# Ranking minibinder mutations against a Bacillales thiol-disulfide oxidoreductase

The target is a thiol-disulfide oxidoreductase with a thioredoxin domain, from Bacillales; the sequence here may be just one domain of the protein. The binder is a 94-residue minibinder.

Target sequence: MKEIPAEYVETIISENLTSLLYFYTPLCGTCQVAGKMLTIIEELLPEIELVRSNLNYSPRIATELSIESVPCLLLFKNGVLKEKIYAFHSVPFLYDKIKEFI

Starting binder: SRRARGEYLIEKREGYLQEWLADFHETEGEVEAIGPGEFPELRARKKEYARGLRAVIIQFMELLMRVLRQLLSPADGDLFARWRRITRRIMRQL

Modelled complex:
């Protein structure tokens, strides 16, 4: 899963018809498990644009998109935020959600 | 080909499962080494991580079976049998 710096978030959103942005922090224990879930999904759906960004370096983005906690997955389509997911639940749940979205 | 993709998925996923299984066992060993009553918050966080990792491993094996059923046909029964053997081996280690 590609790491992007905060200044590239808007570029990813604008340059892709569909993009998935995963926000995390290094000290977030639940983010380690969430990251593995998303690695699975990236491997099964190689056509998706999935990136991650460390929220500690993205405070402006956190404010603008109202990101309240990590882990957080944002689903964008045509530059517009369509879904904000905090509860990943399970790998099948997240896979089905993303597959339906794309 | 659909069969070739199925073979690739199985091979790649076995590698991930072994890596994550090793991480699971290492984390459980760390919890045991800390002991009850020592650093209780750290111990609890590691227990929660291990539980989550176990759940992810199981869910991944189930999801890949679902994906393989959608990708492959009954003629590819040997690949399904191979994946079932892998998942049974991993389950015995969880």
């Amino acid at each position: 899963m590609k790491e992007i710096p905060a200044e590239y978030v808007e570029t990813i959103i604008s340059e892709n018809l569909t993009s998935l942005l995963y926000f995390y922090t290094p000290l977030c224990g639940t983010c380690q498990v969430a990251g593995k879930m998303l690695t699975i999904i990236e491997e099964l759906l190689p056509e998706i644009e999935l990136v991650r960004s460390n929220l500690n370096y993205s405070p402006r983005i956190a404010t603008e998109l109202s990101i309240e906690s990590v882990p957080c997955l944002l689903l964008f389509k045509n530059g517009v935020l369509k879904e904000k997911i905090y509860a990943f639940h399970s790998v099948p749940f997240l896979y089905d959600k993303i597959k339906e979205f794309i | 080909s659909r069969r070739a993709r199925g073979e690739y998925l199985i091979e790649k996923r076995e590698g991930y499962l072994q890596e994550w299984l090793a991480d699971f066992h290492e984390t459980e060993g760390e919890v045991e080494a800390i002991g009850p009553g020592e650093f209780p918050e750290l111990r609890a966080r590691k227990k929660e991580y291990a539980r989550g990792l176990r759940a992810v491993i199981i869910q991944f094996m189930e999801l890949l079976m679902r994906v393989l059923r959608q990708l492959l046909s009954p003629a590819d029964g040997d690949l399904f049998a191979r994946w079932r053997r892998i998942t049974r081996r991993i389950m015995r280690q969880l």

The site is mostly helical. One stretch of the target presents the hydrophobic Val33, Met37, Ile40 and Leu44 among the polar Gln32 and Thr39 and the charged Lys36 and Glu43. A second contributes Ser90, Val91, Pro92, Tyr95 and Asp96.

All structures and binding effects here are computed predictions, and none has been measured. Each round makes one mutation in the current lead, the best design so far, beginning with the starting binder.

## Round 1: Gln59Leu

Does binding get worse or better with Gln59Leu?

Result: Worse, the prediction says. The mutation replaces a polar amide on the binder's second helix with a branched hydrocarbon. Neither the starting binder nor the variant can be placed reliably on the target, so contacts cannot explain the drop.

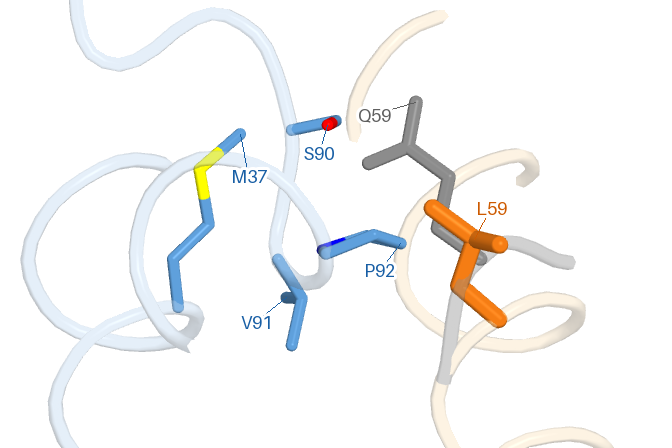
Gln59Leu, with the old side chain in gray, the new one in orange, and target Met37, Ser90, Val91 and Pro92 in blue. These views use one predicted model apiece and draw its polar contacts as dashes; some don't hold up in repeat predictions, and the text doesn't count them.

## Round 2: Arg66Asn

Would Arg66Asn be preferred over the current lead for engaging the target?

Result: No, the lead is predicted to bind better. A long, positive side chain on the second helix becomes short and neutral. The charge may matter, but there is no trustworthy model of either complex to check.

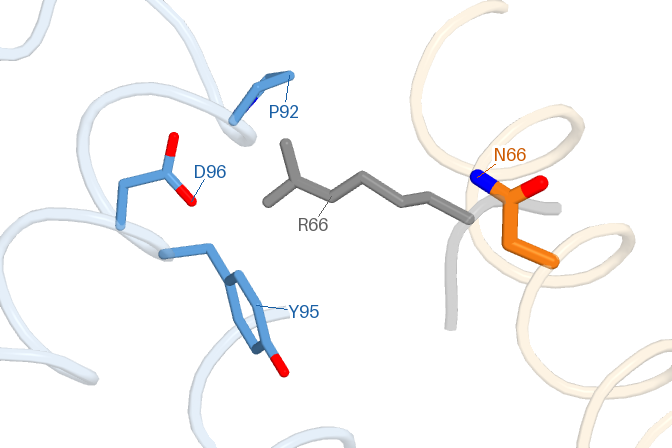
Arg66Asn with target Pro92, Tyr95 and Asp96.

## Round 3: Leu9Tyr

Is Leu9Tyr going to bind the target worse?

Result: Yes, worse, as modelled. This puts a larger, hydroxyl-bearing ring on the binder's first helix. The binding geometry is uncertain before and after, leaving the cause open.

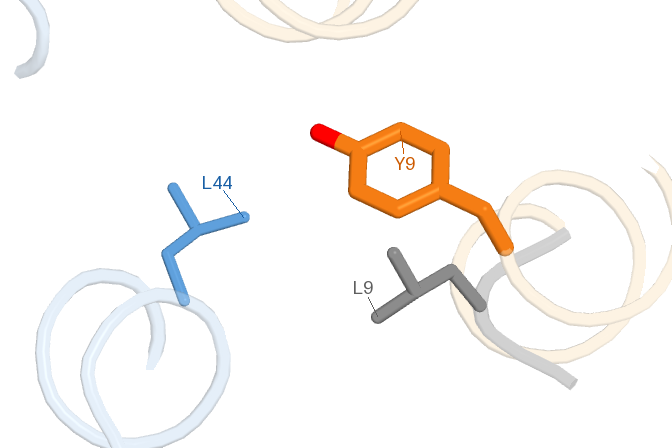
Leu9Tyr beside target Leu44.

## Round 4: Leu63Phe

Does Leu63Phe weaken binding or strengthen it?

Result: It is expected to weaken it. This second-helix position stays hydrophobic but gains a rigid ring. Shape could be the problem, although neither design settles into a clear position on the target.

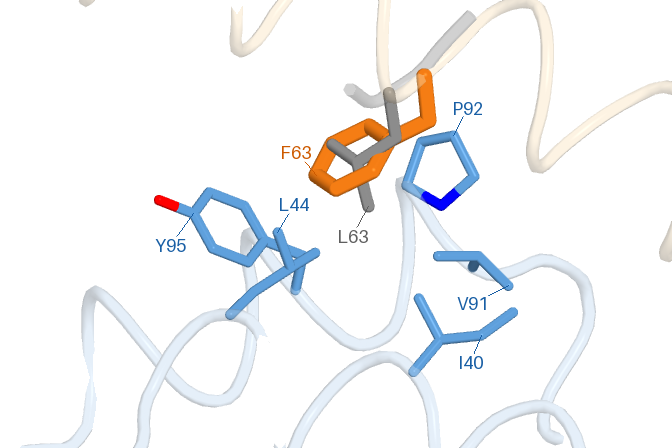
Leu63Phe among target Ile40, Leu44, Val91, Pro92 and Tyr95.

## Round 5: Val56Leu

Would Val56Leu be a better choice than the current lead?

Result: No, predicted binding favors the lead. Leucine adds a carbon and moves the branch point away from the backbone of the second helix. There are no dependable contacts to show why that hurts.

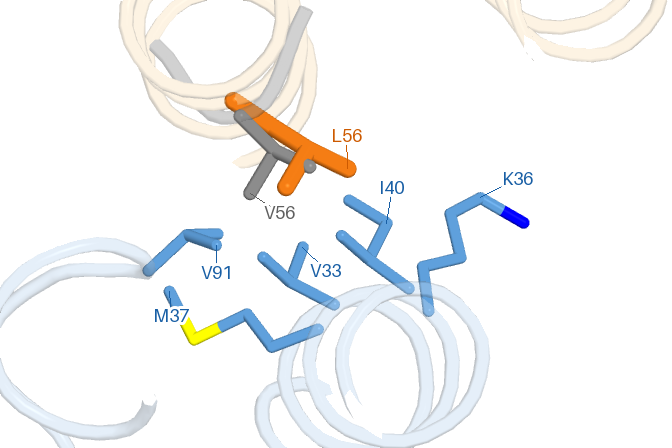
Val56Leu with target Val33, Lys36, Met37, Ile40 and Val91.

## Round 6: Val56Pro

Will Val56Pro bind worse?

Result: Yes, computed binding is worse. Proline lacks the backbone NH that a helix uses for hydrogen bonding, so it may distort the second helix. That is an inference from chemistry, as the binder's placement remains unresolved.

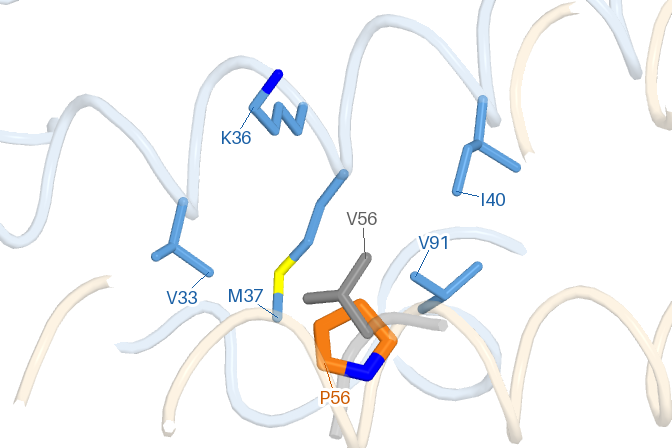
Val56Pro with target Val33, Lys36, Met37, Ile40 and Val91.

## Round 7: Asp23Glu

Is binding worse or better with Asp23Glu?

Result: Better, by prediction. The binder now takes a well-defined position, with Glu23 on its first helix forming a salt bridge to target Lys36. Glutamate has the same charge as aspartate and one more methylene, which plausibly lets it reach the lysine. This variant becomes the current lead.

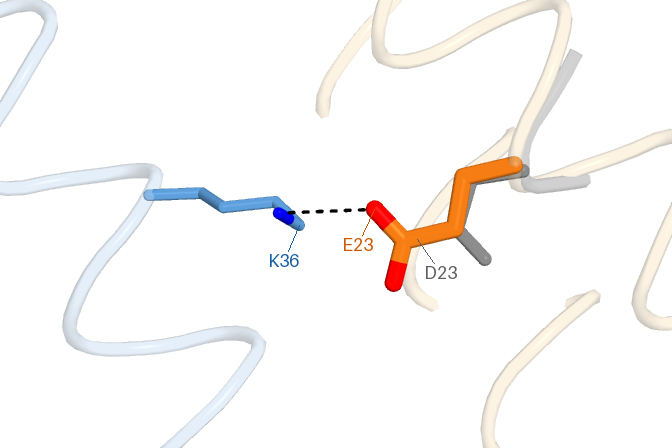
Asp23Glu beside target Lys36.

## Round 8: Leu53Phe

Would Leu53Phe be preferred over the current lead?

Result: No, neither is predicted to bind better. Both side chains rest against target Lys36 from the second helix, while the variant loses the packing of binder Tyr16 on target Thr39 and binder Trp20 on Lys36. The ring seems to offer no net advantage, and Leu53 stays.

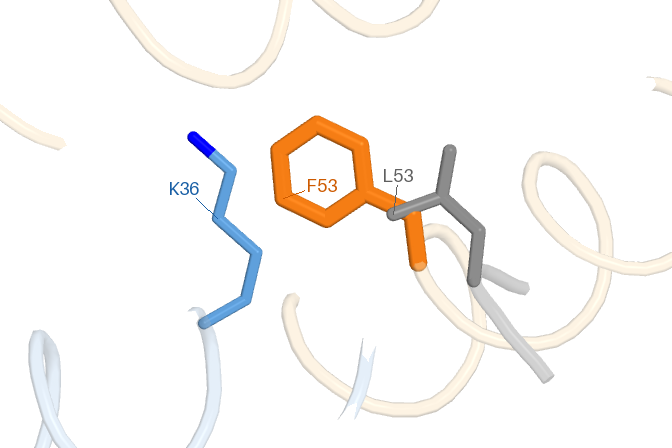
Leu53Phe beside target Lys36.

## Round 9: Glu23Tyr

Is Glu23Tyr going to bind worse?

Result: Yes, far worse in the prediction. Neutral tyrosine cannot replace the salt bridge to target Lys36, and the binder no longer has a reliable placement. This fits a need for negative charge at this position.

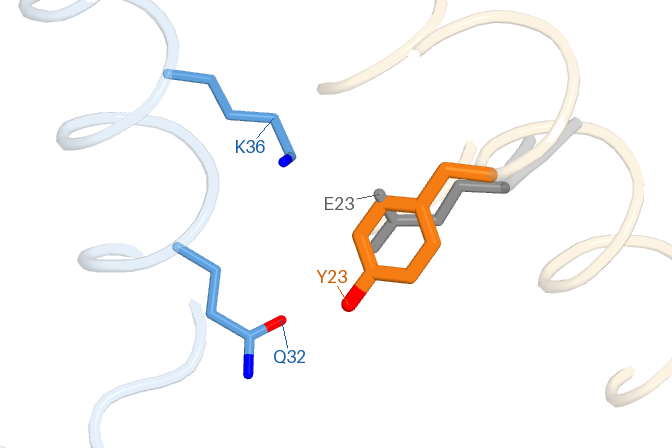
Glu23Tyr with target Gln32 and Lys36.

## Round 10: Leu63Phe

With Glu23 in place, does Leu63Phe make binding worse or better?

Result: Far worse, as modelled. In the lead, binder Leu63 nestles against target Leu44 and Tyr95; with phenylalanine the whole complex becomes uncertain. The ring has now lost in two backgrounds, suggesting that it fits this space poorly.

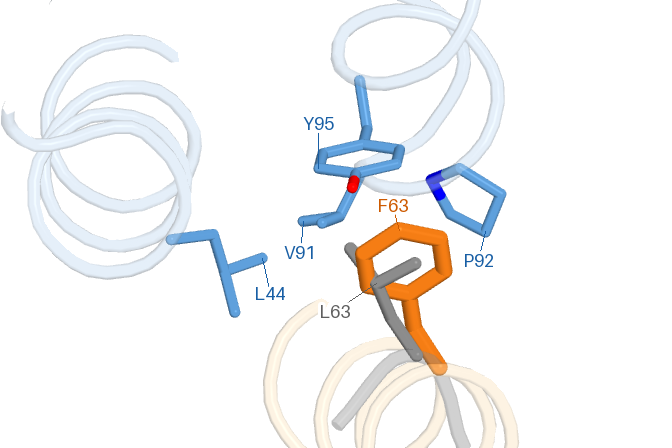
Leu63Phe among target Leu44, Val91, Pro92 and Tyr95.

## Round 11: Val56Phe

Would Val56Phe engage the target better than the current lead?

Result: No, the lead is predicted to bind far better. Binder Val56 touches target Met37 and Val91, whereas the variant finds no convincing binding position. Together with the leucine and proline results, this points to a need for a compact side chain on an undisturbed helix.

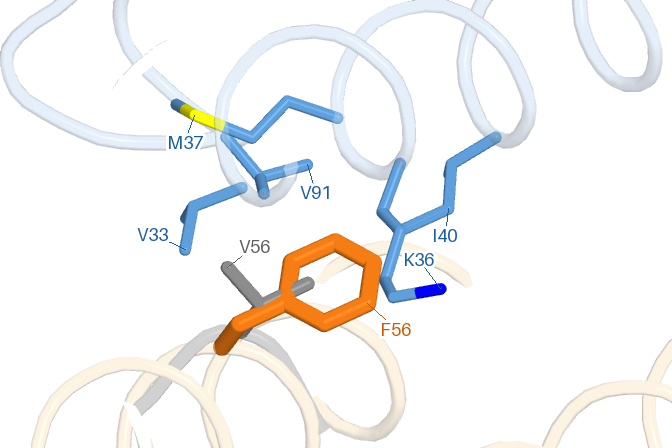
Val56Phe, laid onto the earlier design's pose, with target Val33, Lys36, Met37, Ile40 and Val91.

## Round 12: Glu23Trp

Will Glu23Trp bind the target worse?

Result: Yes, computed binding is much worse. The carboxylate that pairs with target Lys36 is gone, and so is the well-defined complex. With aspartate, tyrosine and tryptophan all trailing glutamate, the position appears to need both charge and reach.

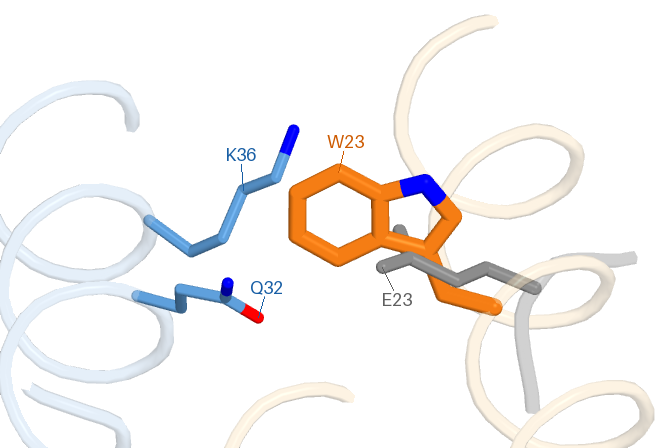
Glu23Trp with target Gln32 and Lys36.

## Round 13: Gln59His

Does Gln59His hurt binding or help it?

Result: It is predicted to hurt badly. Binder Gln59 lies against target Ser90, Val91 and Pro92 and hydrogen-bonds to the backbone of Val91. The histidine variant cannot be placed with confidence, perhaps because its ring fits poorly so near the target's backbone.

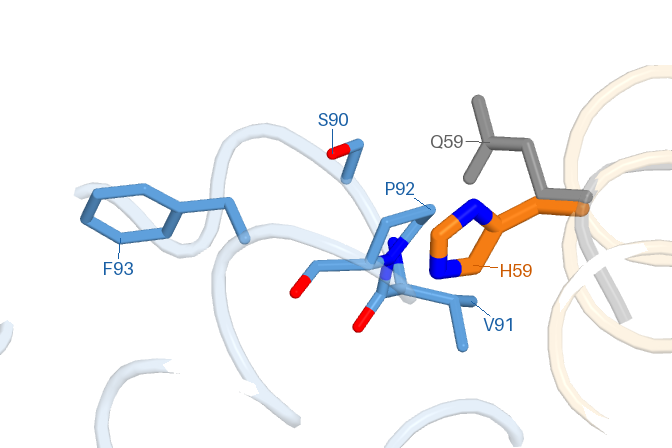
Gln59His, laid onto the earlier design's pose, with target Ser90, Val91, Pro92 and Phe93.

## Round 14: Arg13Ile

Would Arg13Ile be preferred over the current lead?

Result: Yes, it is predicted to bind far better. Arg13, on the binder's first helix, hydrogen-bonds to the backbone of target Ile40 and leans on Glu43. Isoleucine trades those contacts for packing against target Leu44, and binder Leu63 gains a contact with target Val91.

A likely reading is that this hydrophobic patch suits a nonpolar partner, since pulling a charged group away from water can cost more than a hydrogen bond repays. Arg13Ile joins Asp23Glu in the current lead.

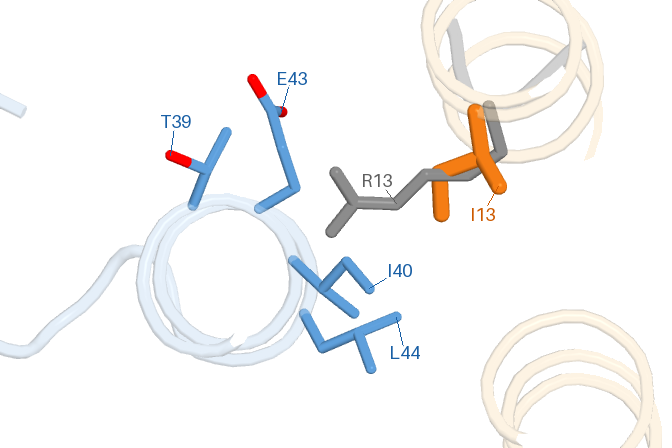
Arg13Ile with target Thr39, Ile40, Glu43 and Leu44.

## Round 15: Leu64Lys

Is Leu64Lys going to bind worse?

Result: Yes, far worse, as computed. Leu64 on the second helix only grazes target Leu44, and lysine makes no lasting contact. Binder Val56 also loses touch with target Val91. These changes seem small for such a drop, so the charge may be upsetting the packing between the binder's own helices.

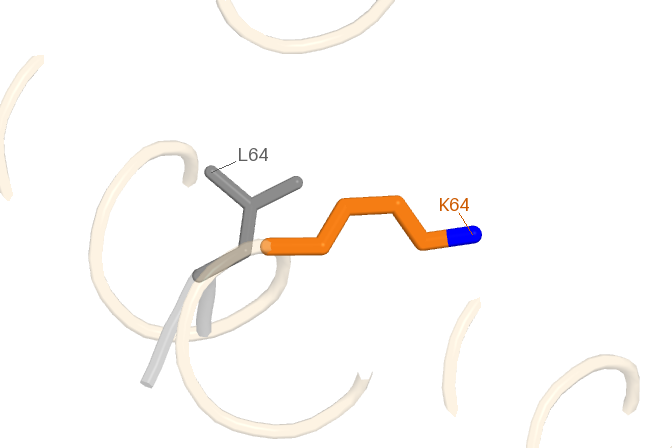
Leu64Lys, with the old binder laid onto the new pose and no target residue near enough to draw.

## Round 16: Phe60Ser

Does binding get worse or better with Phe60Ser?

Result: Better, the prediction says. Either residue contacts target Ile40 from the second helix, and the gains come elsewhere. Binder Leu9 now meets target Glu43, binder Trp20 meets target Thr39, and binder Tyr49 hydrogen-bonds to target Gln32. Removing a bulky ring may let both helices seat more closely. Phe60Ser is carried forward.

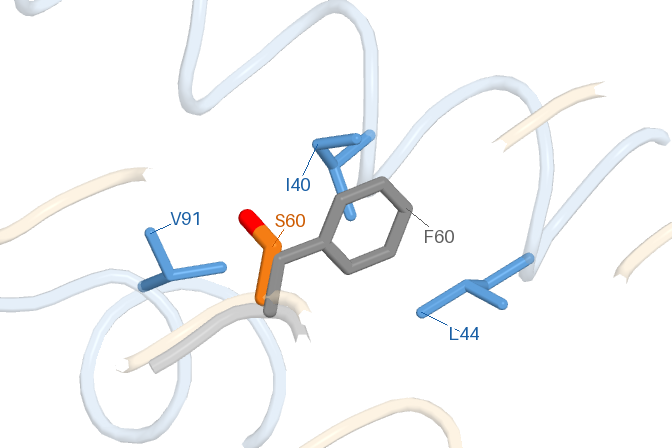
Phe60Ser with target Ile40, Leu44 and Val91.

## Round 17: Gln59Asp

Would Gln59Asp be favored over the current lead?

Result: No, predicted binding is about equal. Aspartate keeps the packing against target Val91 and Pro92 but gives up Ser90 and the backbone hydrogen bond. New contacts from binder Tyr8 to target Glu43 and from binder Val56 to target Met37 may compensate. The hydrogen bond looks dispensable in this background, though the lead keeps Gln59.

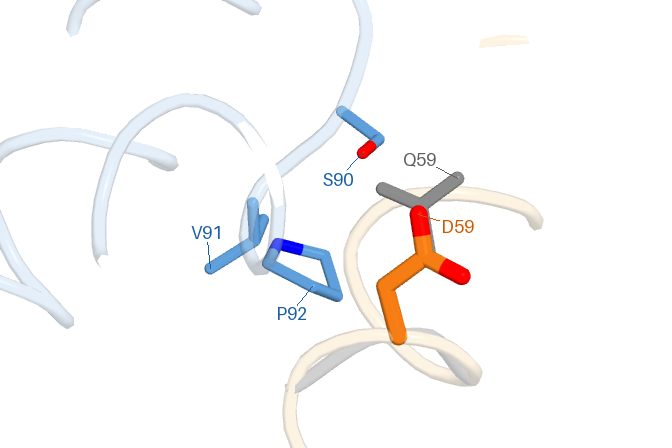
Gln59Asp with target Ser90, Val91 and Pro92.

## Round 18: Leu17Phe

Will Leu17Phe bind worse?

Result: No, it is expected to bind about equally. Both side chains merely brush target Ile40 from the first helix. Binder Tyr8 and Val56 gain contacts with target Glu43 and Lys36 respectively, while binder Ile13 loses target Leu44. The shifts appear to cancel, and Leu17 stays.

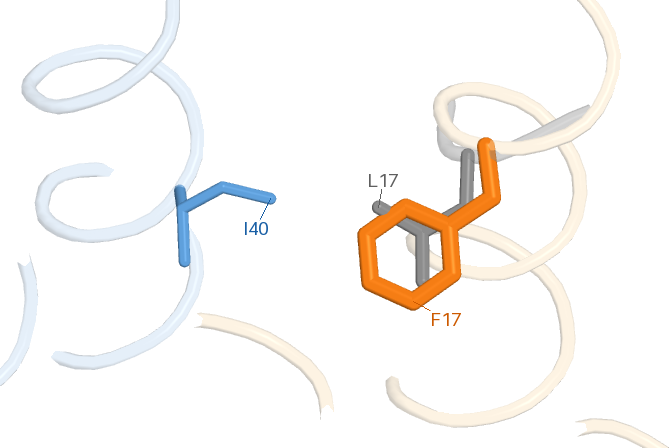
Leu17Phe beside target Ile40.

## Round 19: Trp20Tyr

Does Trp20Tyr make binding worse or better?

Result: Most likely neither, going by the prediction. Trp20 on the first helix covers target Lys36, Thr39 and Ile40. Tyrosine gives up Thr39 but adds a hydrogen bond to the backbone of Lys36.

Elsewhere, binder Tyr8 and Ile13 gain packing against target Glu43, as does binder Tyr16 against target Ile40. Hydrogen bonds from binder Tyr16 to target Glu43 and from binder Tyr49 to target Lys36 disappear. It looks like an even trade, and the lead is unchanged.

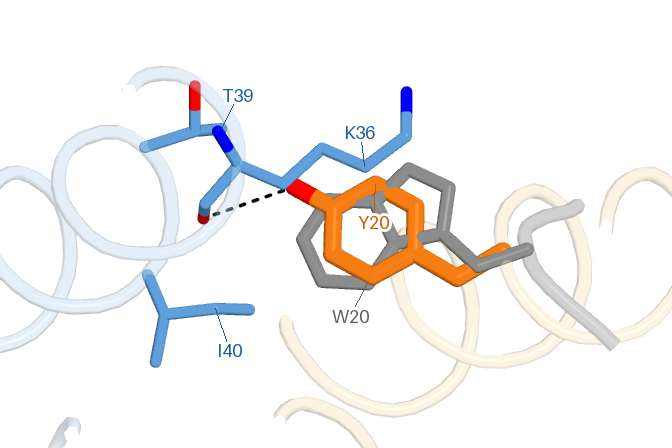
Trp20Tyr with target Lys36, Thr39 and Ile40.

## The final design: Arg13Ile/Asp23Glu/Phe60Ser

The top-ranked design is the lead from round 16, Arg13Ile/Asp23Glu/Phe60Ser. It is predicted to bind far better than the starting binder, through a confidently modelled interface.

Final binder: SRRARGEYLIEKIEGYLQEWLAEFHETEGEVEAIGPGEFPELRARKKEYARGLRAVIIQSMELLMRVLRQLLSPADGDLFARWRRITRRIMRQL

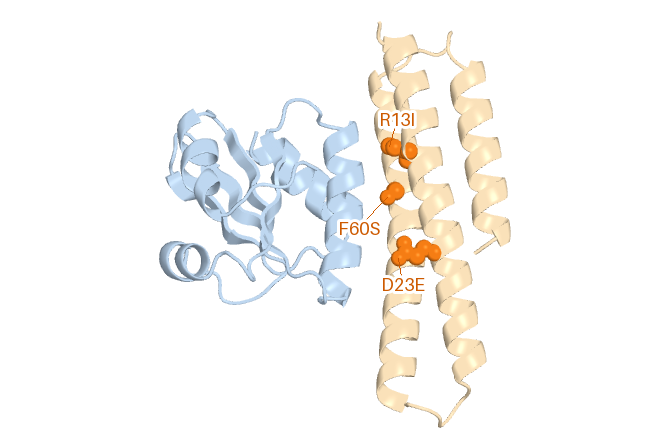
The final complex, with the target in pale blue, the binder in pale orange and the side chains that differ from the start as orange spheres.

## What this target wants from a binder

The predictions favor two helices that cover the target's hydrophobic patch with moderately sized aliphatic side chains. Binder Ile13 meets target Ile40 and Leu44, binder Val56 meets target Val91, and binder Leu63 spans target Leu44, Val91 and Tyr95. Binder Leu9 and Val67 add packing around Leu44. At binder position 60, facing target Ile40, small serine is preferred to phenylalanine.

Around that patch, they favor a glutamate at binder position 23 to reach target Lys36. Binder Arg66 pairs with target Asp96, binder Tyr8 and Tyr16 hydrogen-bond to target Glu43, and binder Tyr49 does the same with target Gln32 and Lys36. Some binder positions allow a choice: glutamine or aspartate at 59, tryptophan or tyrosine at 20, and leucine or phenylalanine at 17 and 53.

On the binder, the predictions argue against aromatic rings at 23, 56 and 63, histidine at 59, arginine at 13 and the shorter aspartate at 23. They also disfavor lysine at 64, even though that position hardly meets the target. Tyrosine at 9, leucine or proline at 56, leucine at 59 and asparagine at 66 rank lower too, though only in a background whose binding geometry is uncertain.